Scientist: The target is an ATP-binding protein from Actinomycetes.

Target sequence: MTRYRDRRGVKRLRLPAVLDSLDQVVAFVADIAHSSGLSGTRHRRLRLAVEEFVTNIVTHGFNGGAVDGELELLGGVEPDCVWLMLVDRGPPFDPNTISRPADLDMPLVQRRPGGLGLFLARNAADQIVYEHSGGCNCTTIVINRR

Starting minibinder: MKGLTPKEKKLVEMKKQRKQNKHEIKRTKHQREKVEDQIRKVARKMERNGFDDEKLQKRLNELLKKRAYAAFMLKMWKIQLRIVEELMAML

Computed backbone of the complex, before any changes:
């Protein structure tokens, strides 16, 4: 006999890292937002931030390395916030360092497009936490509940 | 730009991103049409020379990959444009 947690447990979803996965990503975000009672505006901010990050993860995989990679989403609710974590095995991709001309030592042809795209996620989210360990990028997007 | 509120600074940057996204959509549509024209030319050559021509087959495969990339990038930029427009509407 098991007693299920009846609120705010961590939810998980694994998807191919492809643009067609966005419909499932949007549905996952909606599920997290509804289970947490997140306002319509805060739900929309979370969705848009997550969509931009997923799009950038997929684009990096398409262009350069982790072809046909997998994306994992985790989501949870805390007293003060809702969070959503994106896990991928692409090359390191720290969103907090993008404004630097990151490839000054590389030929121009090797510079990656889309660095300014994460600007929108930073404006939508209350916090973005990045960690790279064990060969995985783990990006957590946080939206305050109040 | 000095004297702008944080909200006004965000809007200026979002307008820049929107403009860039629109430019990339236009550029990618142009690239897609160029690739489609090249595919049509190869198809006409294959009709004249035979569909088993190895050089034409290799060229066609390269063009199909370019077409797939252009389609991917167009969808990606359209998503990015929608995102920035939704964020701007929330300001």
């Amino acid at each position: 006999m098991t007693r299920y947690r009846d609120r705010r447990g961590v939810k998980r979803l694994r998807l191919p890292a492809v643009l067609d996965s966005l419909d499932q990503v949007v549905a996952f975000v909606a599920d997290i937002a509804h289970s947490s009672g997140l306002s319509g505006t805060r739900h929309r901010r979370l969705r848009l931030a997550v969509e931009e990050f997923v799009t950038n993860i997929v684009t990096h995989g398409f262009n350069g390395g982790a072809v046909d990679g997998e994306l994992e989403l985790l989501g949870g609710v805390e007293p003060d916030c809702v969070w959503l974590m994106l896990v991928d095995r692409g090359p390191p991709f720290d969103p907090n360092t993008i404004s630097r001309p990151a490839d000054l030592d590389m030929p121009l042809v090797q510079r990656r497009p889309g660095g300014l795209g994460l600007f929108l996620a930073r404006n939508a989210a209350d916090q973005i936490v990045y960690e790279h360990s064990g060969g995985c990028n783990c990006t957590t997007i946080v939206i305050n509940r109040r | 730009m000095k004297g702008l509120t944080p909200k006004e600074k965000k809007l200026v940057e979002m307008k820049k991103q929107r403009k860039q996204n629109k430019h990339e959509i236009k550029r990618t549509k142009h690239q897609r049409e160029k690739v489609e024209d090249q595919i049509r030319k190869v198809a006409r050559k294959m009709e004249r020379n035979g569909f088993d021509d190895e050089k034409l087959q290799k060229r066609l495969n390269e063009l199909l990959k370019k077409r797939a990339y252009a389609a991917f990038m167009l969808k990606m930029w359209k998503i990015q444009l929608r995102i920035v427009e939704e964020l701007m509407a929330m300001l």

Colleague: Nothing here is measured in a lab: the structures are computed, and each effect is judged by how a prediction model scores the interface.

Scientist: What does E13K/I83V do to the starting binder, our first template?

Colleague: It is a large predicted loss, so the template stays. In the binder's first helix, Lys13 touches target Phe119 as Glu13 did. In its second helix, Ile83 reaches target Leu48, Glu51, Glu52 and Leu120, while the shorter valine keeps only Leu48. Lost packing may matter, though the charge reversal could too.

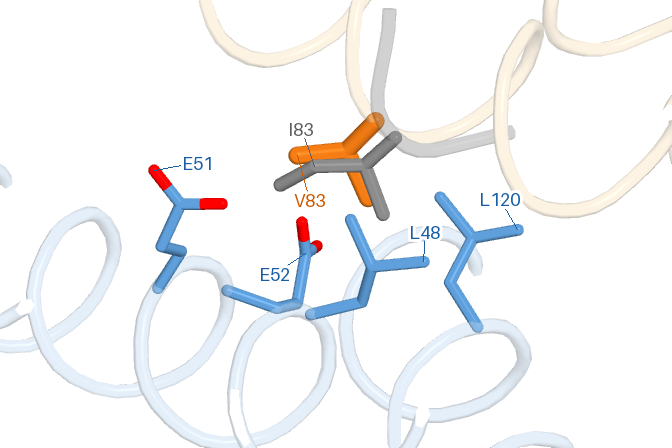
I83V beside target Leu48, Glu51, Glu52 and Leu120, with the old side chain gray, the new one orange and the target blue. Here and below, any dashes link polar atoms that lie close in one sampled model; the text follows the consensus of the predictions, so the two can differ.

Scientist: And F72Y/E86F, both in the second helix?

Colleague: That is expected to hurt badly, and no reliable binding arrangement emerges. The template's Phe72 lies against target Leu19, Val58, Thr59 and Phe62, while its Glu86 forms a salt bridge with target Arg47. The mutations add a hydroxyl at a largely nonpolar patch and remove that bridge's negative charge.

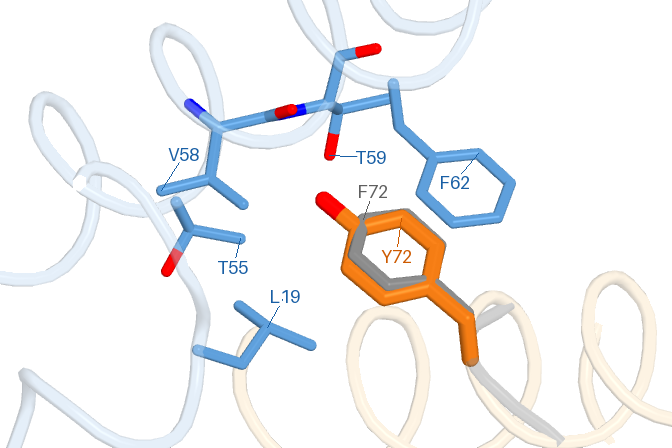
F72Y overlaid on the template's pose, with target Leu19, Thr55, Val58, Thr59 and Phe62.

Scientist: What about Q80T/R82E?

Colleague: By the score it is far inferior, with an uncertain pose. The binder's Gln80 only grazes the target, but its Arg82 pairs with target Glu51, despite lying near the positive Arg47. Glutamate could turn that attraction into repulsion.

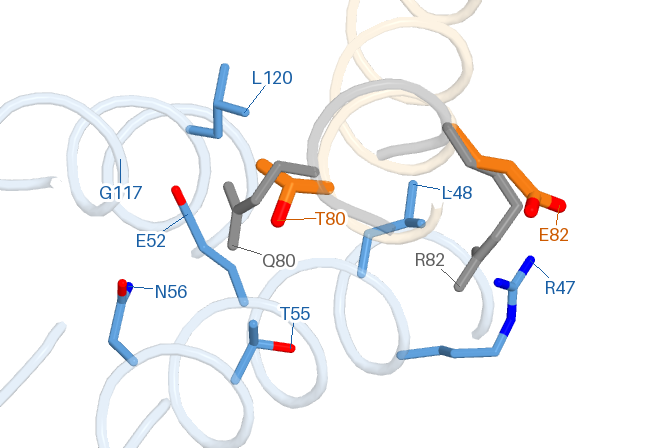
Q80T/R82E on the template's pose, near target Arg47, Glu52, Thr55 and Asn56.

Scientist: How does R82H/I83N fare?

Colleague: It is predicted to be very harmful, and the binder cannot be placed reliably. Histidine is shorter than arginine and mostly neutral, a weaker partner for target Glu51. Asparagine brings a polar amide where isoleucine met the target's leucines.

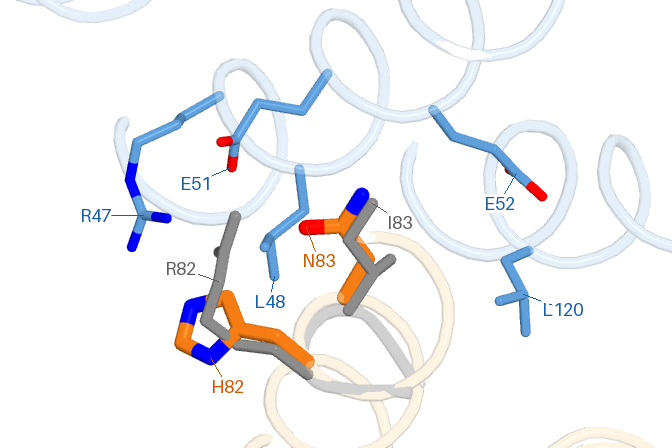
R82H/I83N on the template's pose, with target Arg47, Leu48, Glu51, Glu52 and Leu120.

Scientist: Take Y69W/R82L next.

Colleague: This step brings a large predicted loss, again without a trustworthy pose. Tryptophan enlarges the second-helix ring that touches target Phe62, and leucine cannot form the bridge to target Glu51. Their effects cannot be separated.

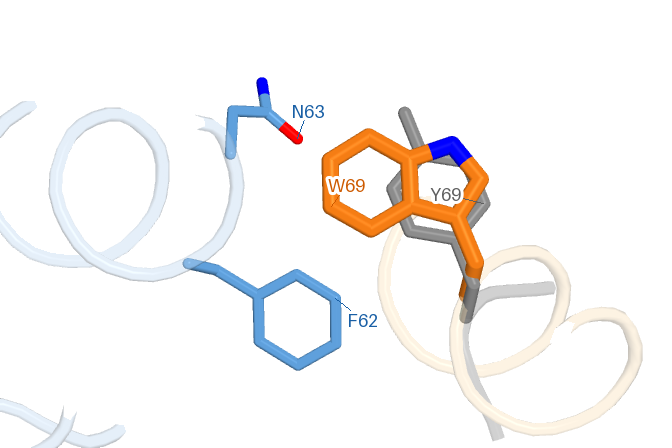
Y69W on the template's pose, beside target Phe62 and Asn63.

Scientist: What happens with K10R/E86R?

Colleague: The pair is expected to hurt greatly and leaves the docking unresolved. Position 10, in the first helix beside target Asn123, stays positive. Position 86 reverses its charge, which could repel its former partner, target Arg47.

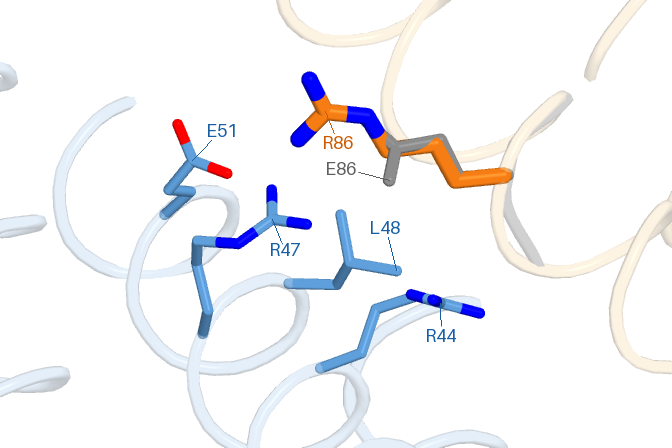
E86R on the template's pose, among target Arg44, Arg47, Leu48 and Glu51.

Scientist: And F72W/Q80Y?

Colleague: It is much inferior by the score. The binder shifts, and its Trp72 loses target Val58 and Phe62 while hydrogen bonding to the backbone of Gly64. Its Tyr80 touches target Thr55 and hydrogen bonds to Asn56. Those bonds apparently cannot make up for the disturbed fit.

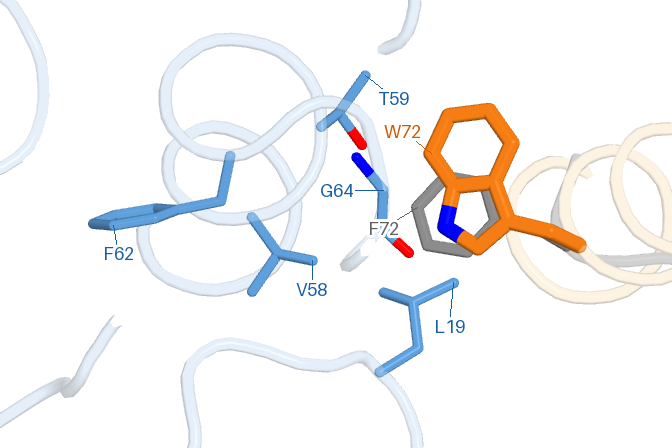
F72W with target Leu19, Val58, Thr59, Phe62 and Gly64.

Scientist: Where does F72I/E86L land?

Colleague: At a large predicted loss, with no dependable pose. Both new residues are hydrophobic, but isoleucine lacks the broad ring that spanned target Leu19 and Phe62, and leucine offers no charge to target Arg47.

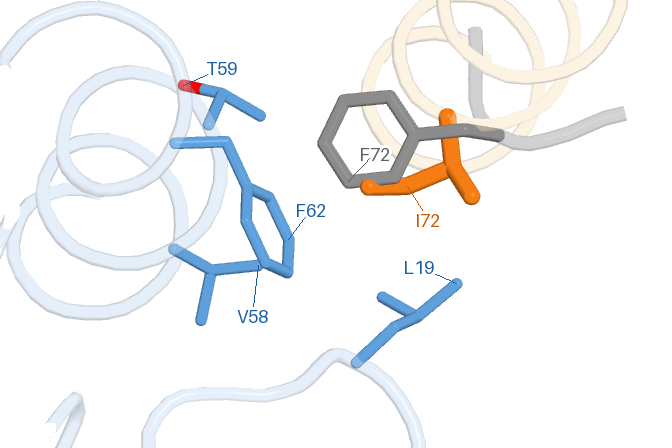
F72I near target Leu19, Val58, Thr59 and Phe62.

Scientist: Suppose the step is Q17A/F72I.

Colleague: That is predicted to be harmful. In a shifted pose, the binder's Ile72 retains only target Phe62. Shortening first-helix Gln17 keeps target Leu116 but gives up Leu120. Both smaller side chains cover less surface, plausibly outweighing a new hydrogen bond from binder Gln80 to target Glu52.

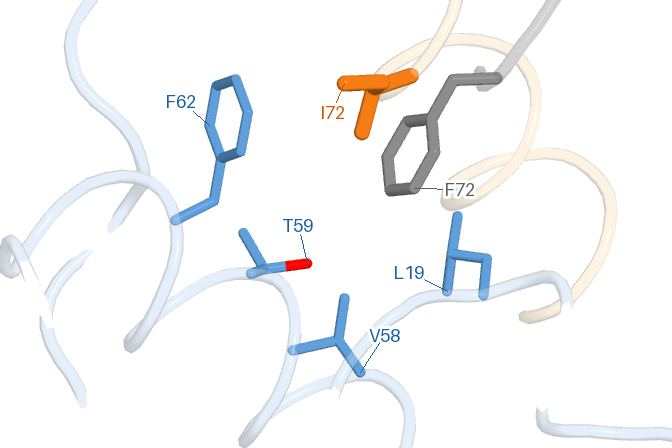
F72I with target Leu19, Val58, Thr59 and Phe62.

Scientist: What about K10F/Q17R?

Colleague: It is expected to hurt, so the starting design remains the template. Binder Phe10 still touches target Asn123, while Arg17 trades target Leu120 for Phe119. The pose moves, pulling binder Ile83 off Leu120 and putting binder Glu86 near the like-charged target Glu51, either of which may contribute.

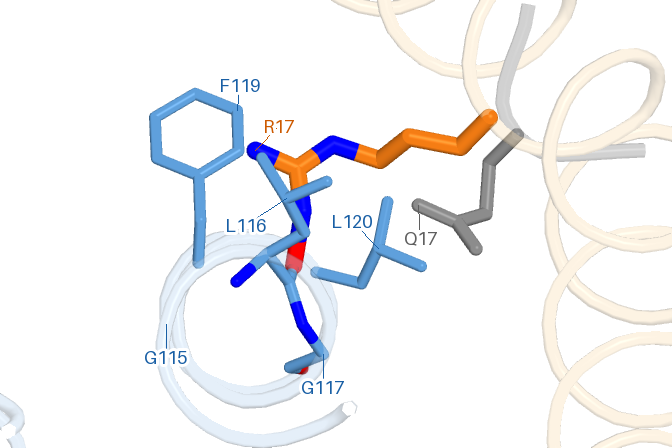
Q17R beside target Leu116, Gly117, Phe119 and Leu120.

Scientist: How about Y69W/M76V?

Colleague: That is a predicted gain, and both mutations enter the template. Binder Trp69 touches target Phe62 as tyrosine did. Further along that helix, Val76 keeps methionine's contact with target Thr55 and adds Leu19. The compact hydrophobic side chain may fit better, though the pose shifts and binder Lys75 loses its bridge to target Asp20. Neither mutation earns sole credit, but Trp69's presence here points toward R82L as the earlier pairing's problem.

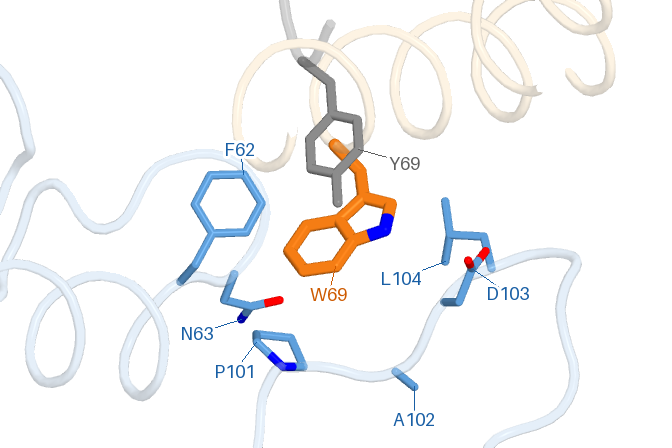
Y69W with target Phe62, Asn63, Pro101 and Leu104.

Scientist: On that template, what does F72N/E86D do?

Colleague: It is predicted to be very harmful, so we keep neither. Binder Asn72 holds only target Phe62. Asp86 still touches target Leu48 but loses the bridge to Arg47, suggesting that reach matters as well as charge.

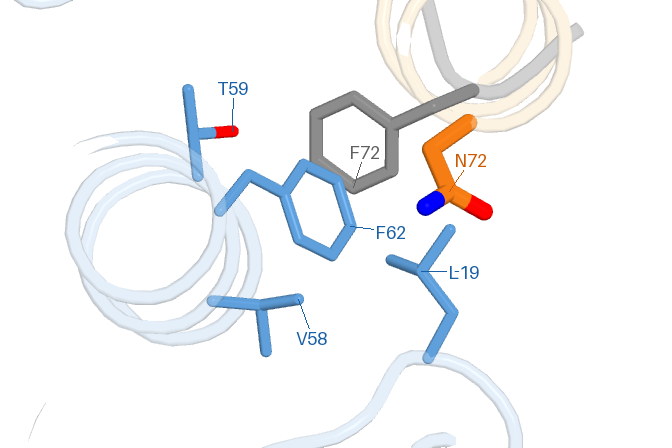
F72N near target Leu19, Val58, Thr59 and Phe62.

Scientist: And L87I/M90E, near the second helix's end?

Colleague: The score rates it far inferior, and its placement is unreliable. The template's Leu87 nestles against target Leu48 and Leu120, and its Met90 lies along target Arg44 and Arg45. Altered branching or a new charge could upset that packing.

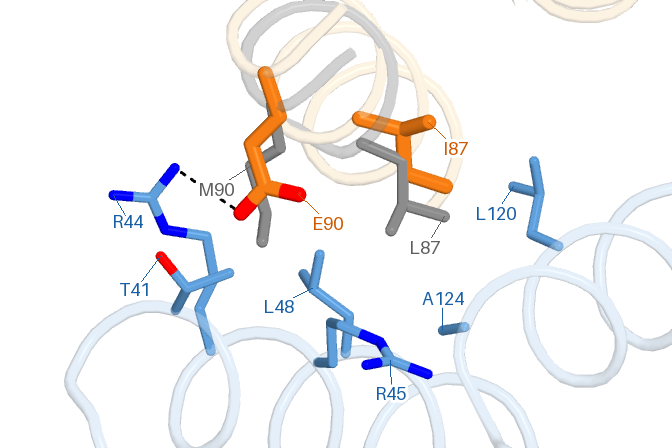
L87I/M90E with target Thr41, Arg44, Arg45, Leu48, Leu120 and Ala124.

Scientist: What comes of Q20M/R82P?

Colleague: A large predicted loss. In the first helix, Met20 reaches target Leu116, where glutamine had no stable contact. Binder Pro82, however, loses the bridge to target Glu51, and proline tends to distort helices. That might explain why binder Ile83 also leaves Glu51.

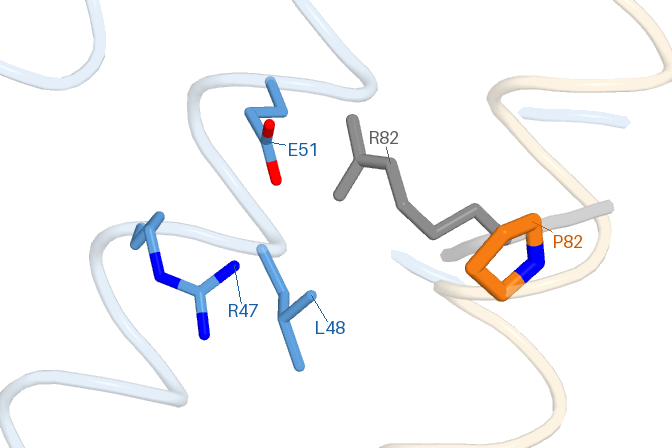
R82P beside target Arg47, Leu48 and Glu51.

Scientist: Consider K75T/I83M.

Colleague: It is inferior by the score, leaving the template unchanged. Binder Thr75 still touches target Leu19, and Met83 keeps all of isoleucine's partners. The pose shifts, but the contacts do not explain the loss.

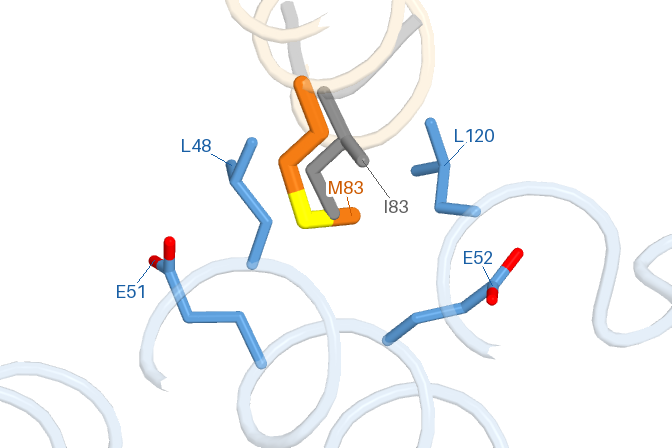
I83M among target Leu48, Glu51, Glu52 and Leu120.

Scientist: What about F72D/L87I?

Colleague: This step is expected to hurt and is dropped. Binder Asp72 keeps only target Phe62, which binder Trp69 no longer touches. Ile87 holds target Leu120 but loses Leu48. Hydrophobic packing thins at both ends of the interface, a plausible cause.

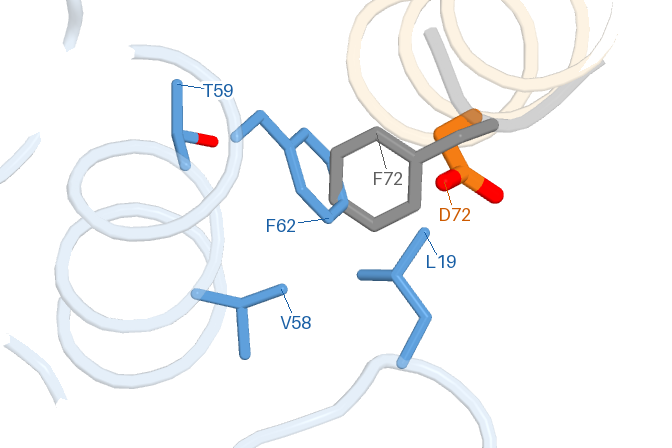
F72D with target Leu19, Val58, Thr59 and Phe62.

Scientist: How does E13M/K75R compare?

Colleague: It is predicted to be helpful, and becomes the template. Where Glu13 touched only target Phe119, methionine also reaches Leu116 and Leu120, a hydrophobic patch that should suit an uncharged chain. Binder Arg75 keeps target Leu19 and restores the bridge to Asp20. As the pose shifts, binder Met1 and Val12 also meet target Leu104. Either mutation, or both, could account for the gain.

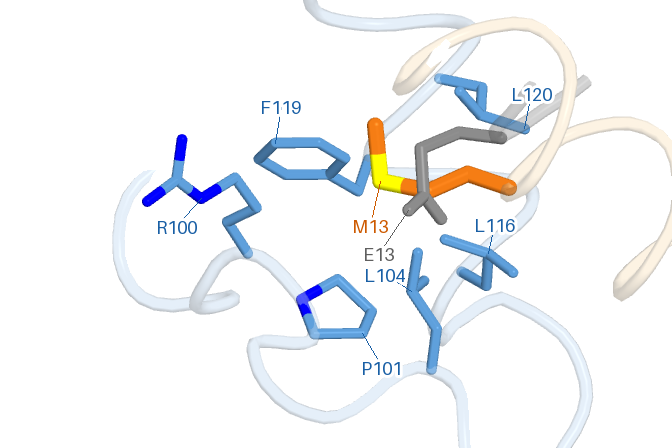
E13M with target Leu104, Leu116, Phe119 and Leu120.

Scientist: And F72Q/M90E?

Colleague: That is a large predicted loss, so the template stands. Binder Gln72 keeps target Leu19 and Phe62 but loses Val58 and Thr59. Glu90 replaces methionine's packing with salt bridges to target Arg44 and Arg45, yet the binder's contacts with target Leu104 disappear. Attractive charge pairs do not guarantee a better prediction.

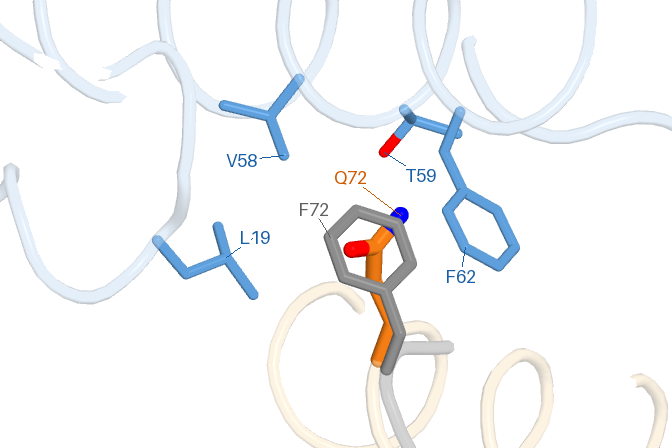
F72Q near target Leu19, Val58, Thr59 and Phe62.

Scientist: Which design is best overall?

Colleague: The one carrying E13M/Y69W/K75R/M76V, which is superior to the start by the score and has a confidently predicted interface.

Its sequence: MKGLTPKEKKLVMMKKQRKQNKHEIKRTKHQREKVEDQIRKVARKMERNGFDDEKLQKRLNELLKKRAWAAFMLRVWKIQLRIVEELMAML

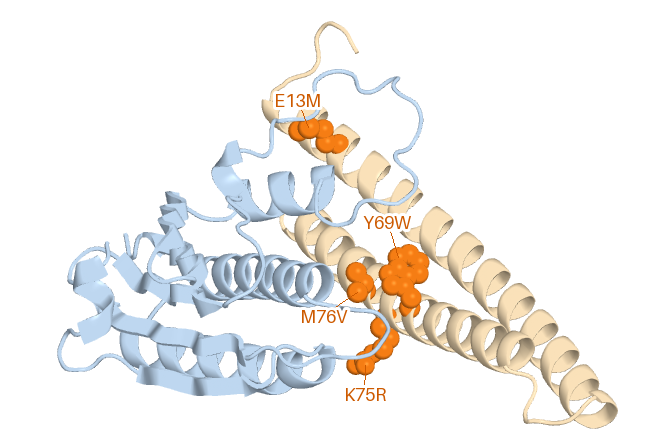
The final complex, with the target pale blue, the binder pale orange and the side chains that differ from the start as orange spheres.

Scientist: So what does this target want from a binder?

Colleague: The predictions favor a hydrophobic face along the second helix. Phe72 covers target Leu19, Val58, Thr59 and Phe62, supported by Trp69 and a compact Val76. Ile83 and Leu87 pack around target Leu48, and Met90 lies along the target's arginines. From the first helix, a flexible nonpolar Met13 covers target Leu116, Phe119 and Leu120.

They also favor long, matching charges: binder Arg75 with target Asp20, Arg82 with Glu51, and Glu86 with Arg47.

Every step that replaced binder Phe72, Arg82, Ile83, Glu86, Leu87 or Met90 was a predicted loss, although mutations always came in pairs, so individual blame is an inference. The predictions argue against reshaping those hydrophobic side chains or making them polar, against shortening, neutralizing or reversing the bridging residues, and against proline within the second helix.